A loop tyrosine, in the company of three methionines and several lysines, marked the binding site on the target, a bacterial TfoX N-terminal domain-containing protein.

Target sequence: MWEERLKIFDAIVAKCPRFERKGKSMIYTSANGHMFGLLNKAGEIGFRYSKEVQENYIKEFNSDYYKSYGAVMKGYVLIPSNMLTDLDKLAEYLNESYDYVMSLPPK

The binder was a nanobody, which began as: EVKLVESGGGLVQPGGSLRLSCAASGFTFSSAFLAWYRQTPGKQRDLVADIDIAGIPNYGDSVKGRFTISRDNTKNTVYLQMNSLKPEDTAVYYCTAVELERSGLLTLTESWGQGTQVTVSS

Every structure and outcome described here was computed, not measured. Residues are numbered sequentially along each chain, not by an antibody scheme.

In the starting model, the binder's CDR2 and nearby framework held the target loop from Gly23 to Ser25, while CDR3 lay across the target's Tyr69, Met26, Met35 and Met73. Each round mutated the incumbent, the best design so far, and was judged against it.

Round 1 made E110I in CDR3, a large predicted loss. The binder's Glu110 had formed a salt bridge with target Lys22 and hydrogen bonds with target Tyr28 and Ser30. Isoleucine can do neither, which probably explains why the variant could not be placed reliably.

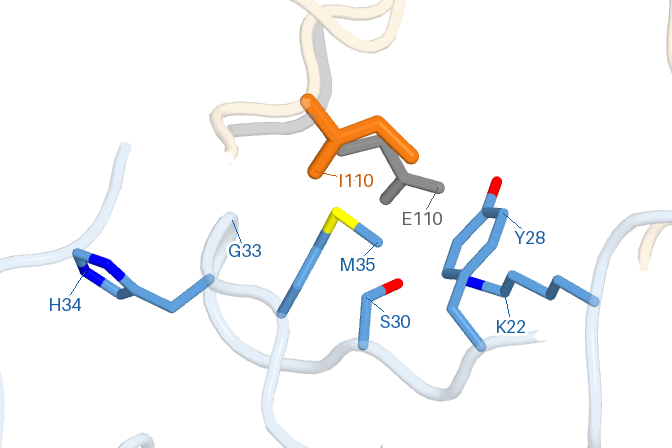
E110I near target Lys22, Tyr28 and Ser30, with the old side chain gray, the new one orange and target residues blue. In every panel, a dashed line is a polar contact in that particular model; the description keeps to bonds found in a majority of the models.

Round 2 combined R102I and L106E in CDR3, and predicted affinity decreased. Binder position 102 lost its hydrogen bond to the backbone of target Tyr69. The binder's Leu106 had rested against target Tyr69, Ala71 and Met73, whereas glutamate engaged only target Lys74. A charge plausibly suited this nonpolar patch poorly, though the two effects were not separated.

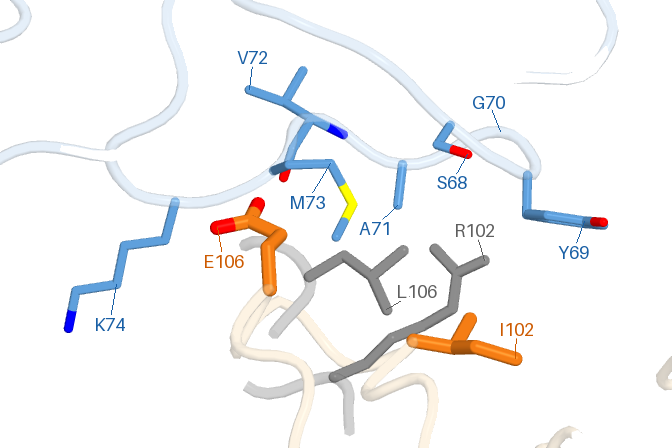
L106E and R102I beside the target stretch from Ser68 to Lys74.

In round 3, I56N in CDR2 was computed to be favorable and was carried forward. Both side chains only grazed target Ser25. Elsewhere, binder Asp61 gained a salt bridge to target Lys24, and binder Glu110 a backbone hydrogen bond to target Gly33. The benefit may therefore have come indirectly, through a shift in how the nanobody sat.

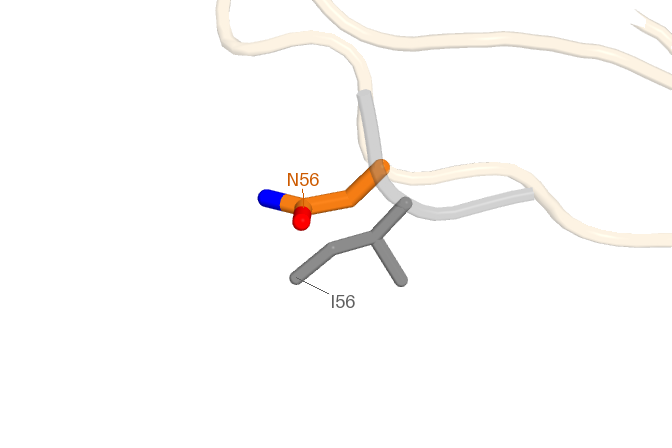
I56N, with no target residue near enough to draw.

With N58Y in round 4, the modelled interface deteriorated. The CDR2 asparagine had hydrogen-bonded to target Ser25, while tyrosine merely leaned on that residue and its neighbor Lys24. The binder's Tyr59 and Asp61 also lost their bonds to that lysine, suggesting that the ring disturbed a close polar fit.

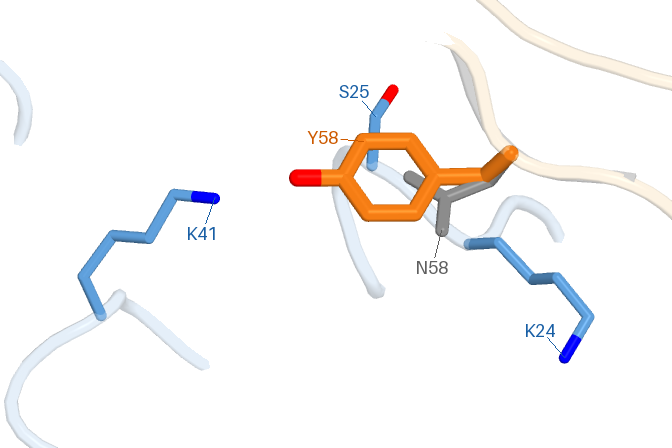
N58Y with target Lys24, Ser25 and Lys41.

Round 5 tried D52I in CDR2, which was expected to hurt. Neither residue made much contact, but binder Phe33 lost its packing against target Ser25, and binder Arg102 its bond to target Tyr69. The branched side chain may have displaced its neighbors; its own contacts did not explain the result.

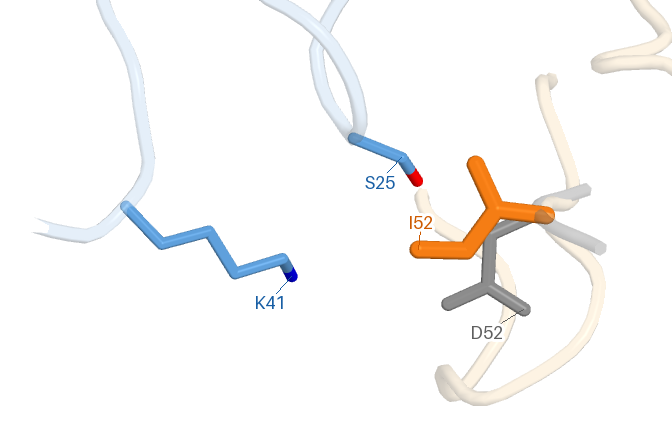
D52I near target Ser25 and Lys41.

Round 6 paired Y59E in CDR2 with L106F in CDR3, and predicted affinity decreased sharply. Binder position 59 kept its backbone hydrogen bond to target Lys24. Phenylalanine at 106 still met target Ala71 and Met73, but lost the contact with Tyr69 and the backbone bond to Val72. The ring may have fitted this target loop badly, although the new charge could also have contributed.

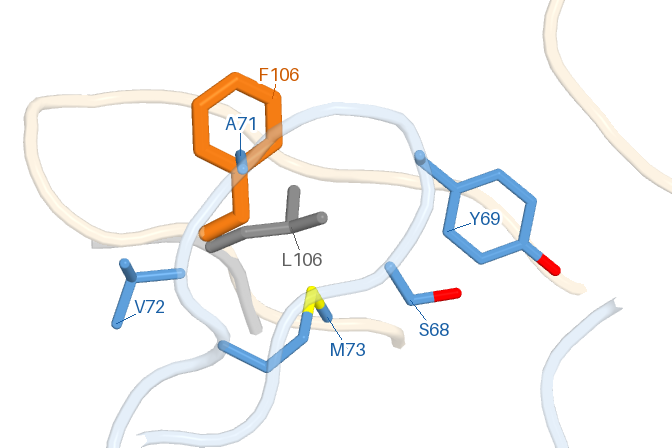
L106F among target Tyr69, Ala71, Val72 and Met73.

In round 7, F33N in CDR1 and L108I in CDR3 were together computed to be strongly unfavorable. The binder's Phe33 had covered target Ser25, Met26 and Tyr69, but asparagine reached only the methionine. Isoleucine at 108 exchanged target Met26 for Tyr69. Thinner nonpolar cover around the methionines was a likely cause, attributable to either mutation or both.

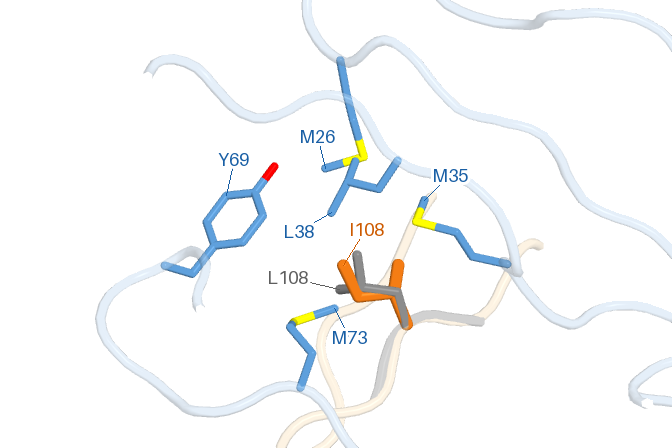
L108I with target Met26, Met35, Tyr69 and Met73.

Round 8 introduced L105T and T107A in CDR3, for a large predicted loss. The binder's Leu105 had spanned target Val72 and Lys74, and threonine kept only the lysine. Alanine at 107 gave up that position's contact with the same lysine. Shortening both side chains presumably loosened the hold on this loop.

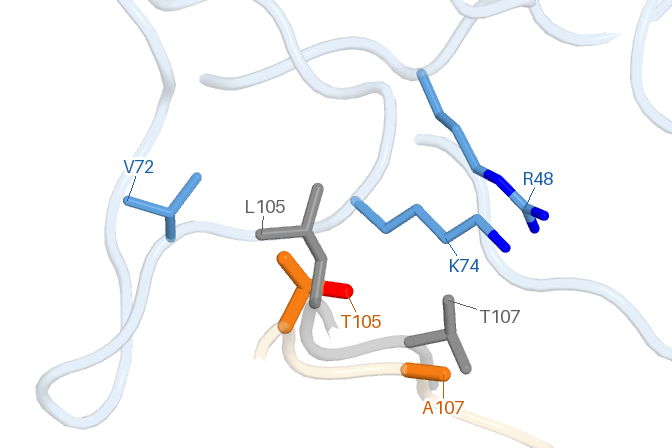
L105T and T107A near target Arg48, Val72 and Lys74.

Round 9 brought F33L in CDR1 and L100P in CDR3, and predicted affinity increased, so both entered the incumbent. Binder Leu33 still touched target Ser25 and Met26, but binder positions 33, 100 and 102 all let go of target Tyr69. These lost contacts did not explain a gain. Proline might have stiffened CDR3 in a useful shape, but neither mutation was tested alone.

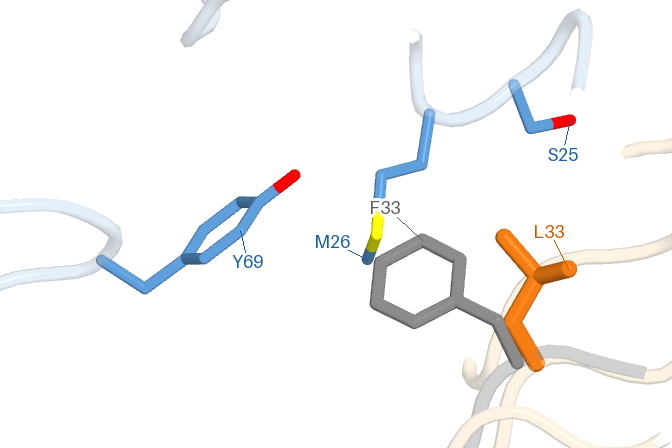
F33L beside target Ser25, Met26 and Tyr69.

With L108Y in round 10, the modelled interface improved, and the mutation was kept. Like leucine, tyrosine lay against target Met26, Met35 and Met73 and made a backbone hydrogen bond with Met35. Flexible, sulfur-containing methionine side chains pack well around aromatic rings, so tyrosine probably made better use of the same partners.

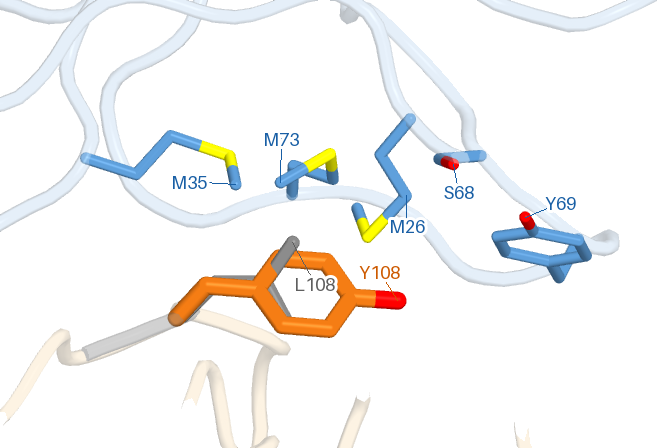
L108Y among target Met26, Met35, Tyr69 and Met73.

Round 11 tested N56Q, which left predicted affinity about the same and the incumbent in place. The longer amide, like the shorter, only brushed target Ser25, as might be expected at the rim of an interface.

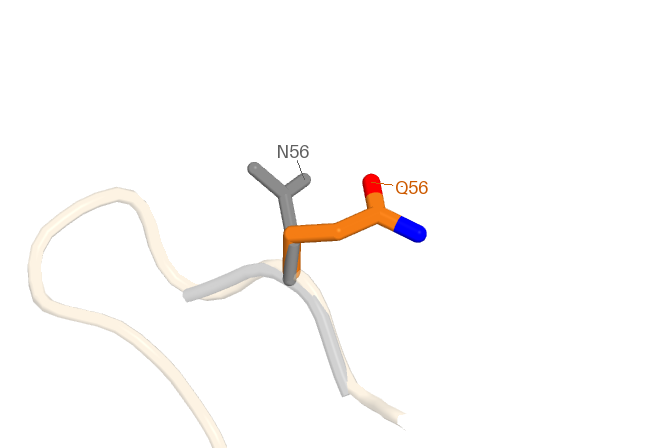
N56Q, drawn without target residues because none lay close enough.

In round 12, Y108H was expected to hurt severely. Tyrosine had sat among the three target methionines, whereas the histidine variant had no dependable binding arrangement. Histidine is aromatic but smaller and more polar, which suggested that the cluster needed a broad nonpolar face.

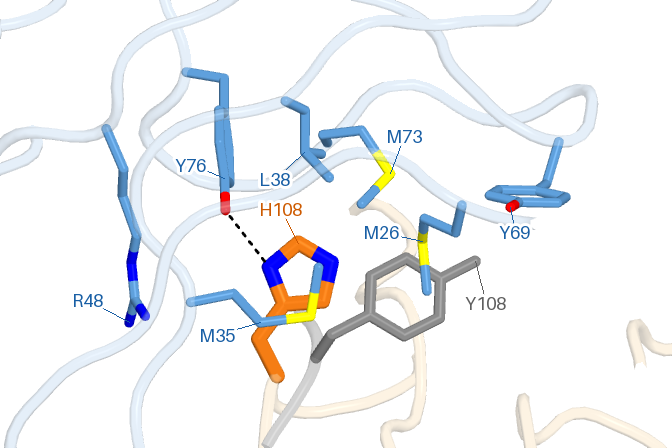
Y108H with target Met26, Met35, Arg48 and Met73.

Round 13 joined Y59N to Y108F, a pair computed to be roughly neutral and not retained. Phenylalanine kept all three target methionines and added target Tyr69, implying that the hydroxyl at 108 was dispensable. Binder position 59 lost its backbone bond to target Lys24 while binder Asp61 gained a salt bridge there, so opposing effects may have cancelled.

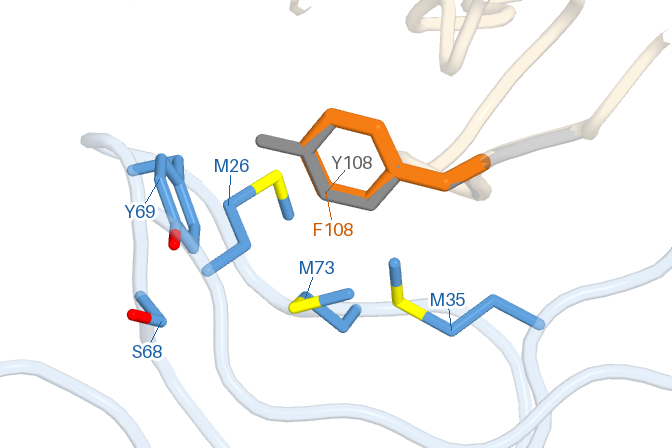
Y108F beside target Met26, Met35, Tyr69 and Met73.

Round 14 made L106F alone and gave a predicted loss. Contact with target Ala71 and Met73 survived, but target Val72 lost both its backbone bond to this position and its packing with binder Leu105. That backbone bond had also vanished in round 6, supporting the idea that the ring pried the two chains apart.

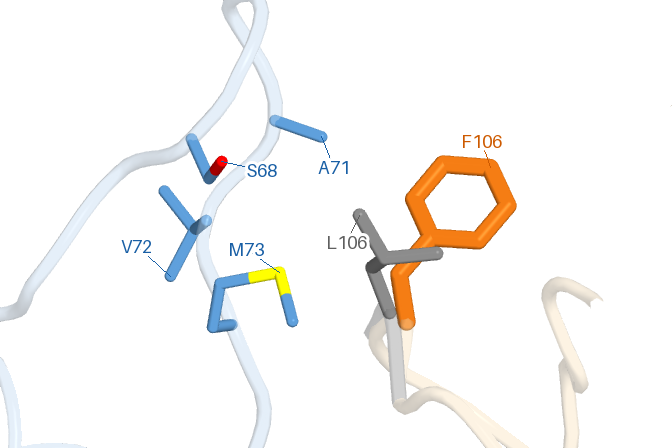
L106F near target Ala71, Val72 and Met73.

With L105V and T109P in round 15, the modelled interface deteriorated badly. Binder Leu105 had contacted target Val72 and Lys74, and binder Thr109 target Lys107, but the variant found no reliable placement. Proline may have distorted the backbone between binder residues 108 and 110, both hydrogen-bonded to the target, though the shorter valine could share the blame.

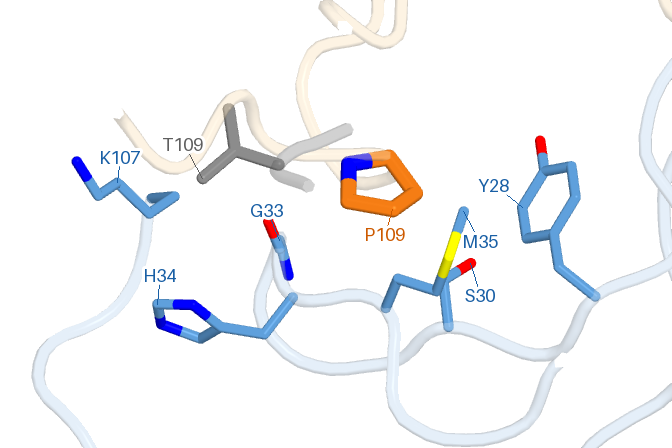
T109P laid onto the earlier design's pose, near target Gly33, His34, Met35 and Lys107.

Round 16 tried D52Y, with no appreciable predicted gain or loss, so aspartate stayed. Where aspartate had just skimmed target Ser25, tyrosine reached target Met26 and Tyr69, yet the added contact brought no evident benefit. Its tolerance also suggested that lost charge alone had not caused the isoleucine result in round 5.

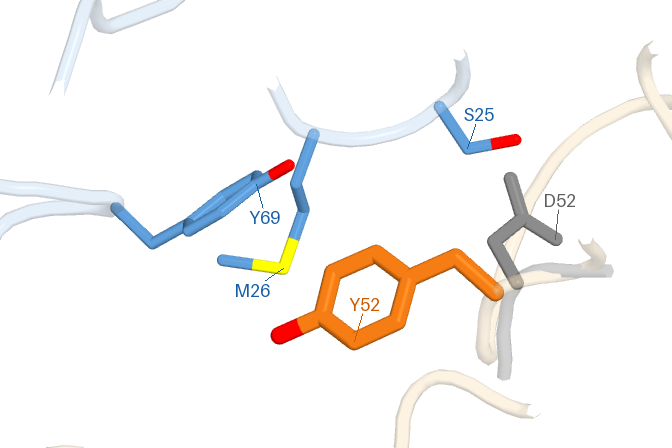
D52Y with target Ser25, Met26 and Tyr69.

In round 17, L33W was expected neither to help nor to hurt, and it was not kept. In this incumbent, binder Leu33 touched only target Met26, and tryptophan added target Ser25 and Tyr69. Once again, reaching that tyrosine offered no apparent advantage.

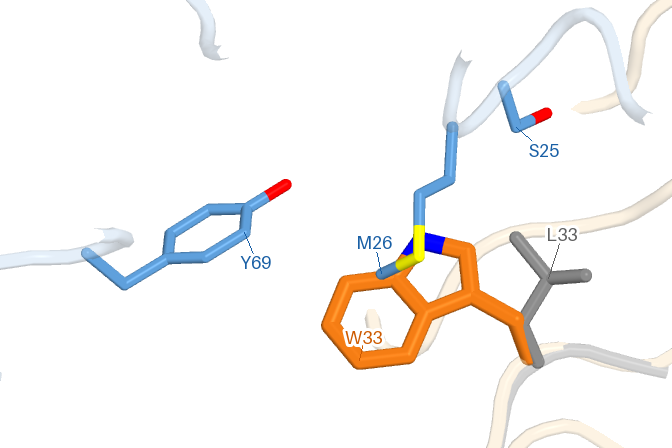
L33W beside target Ser25, Met26 and Tyr69.

Round 18 combined L105V with Y108V, and predicted affinity decreased steeply. No trustworthy complex emerged. Valine was probably too short to replace tyrosine among the target methionines, or leucine against target Val72 and Lys74. Since L105V was never tried alone, its share remained unknown.

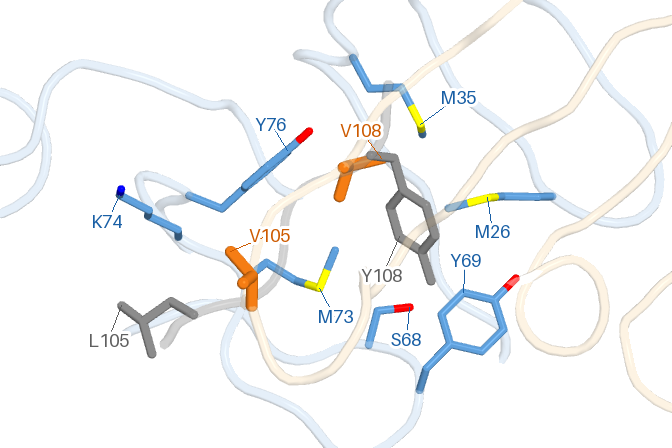
Y108V and L105V near target Met26, Met35, Met73 and Lys74.

The best design overall was the incumbent from round 10, carrying F33L, I56N, L100P and L108Y. It had a confidently modelled interface and represented a large predicted gain over the start.

Final sequence: EVKLVESGGGLVQPGGSLRLSCAASGFTFSSALLAWYRQTPGKQRDLVADIDIAGNPNYGDSVKGRFTISRDNTKNTVYLQMNSLKPEDTAVYYCTAVEPERSGLLTYTESWGQGTQVTVSS

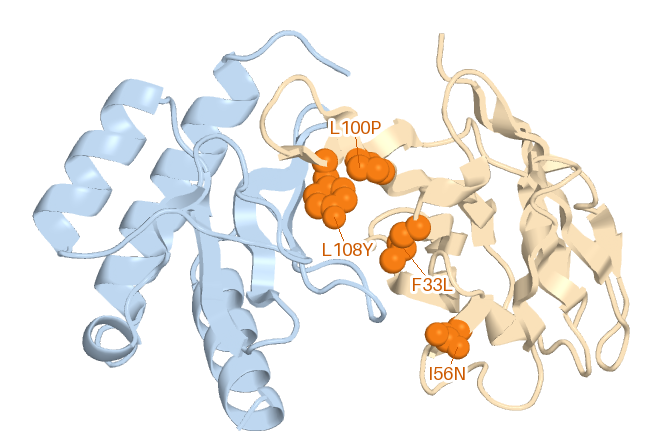
The whole final complex, with the target pale blue, the binder pale orange and side chains that differ from the start as orange spheres.

Taken together, the predictions favored a binder anchored by CDR3. At binder position 108 they preferred a large, mostly nonpolar ring, tyrosine or probably phenylalanine, against target Met26, Met35 and Met73. At 110 they favored glutamate, facing target Lys22, Tyr28 and Ser30. Leucine at 106 preserved backbone pairing with target Val72 and Lys74, while the support for binder Leu105, Thr107 and Thr109, and for Leu33 with Pro100, came only from paired mutations. In CDR2, the binder's small polar Asp50 and Asn58 held target Lys24 and Ser25, and an amide was preferred to isoleucine at 56.

The predictions disfavored histidine at binder position 108, isoleucine at 110 or 52, and the bulky rings tried at 58 and 106. Paired mutations also cautioned against a charge at 106, short side chains at 105 and 108, and proline at 109. Extra contact with target Tyr69 brought no predicted reward.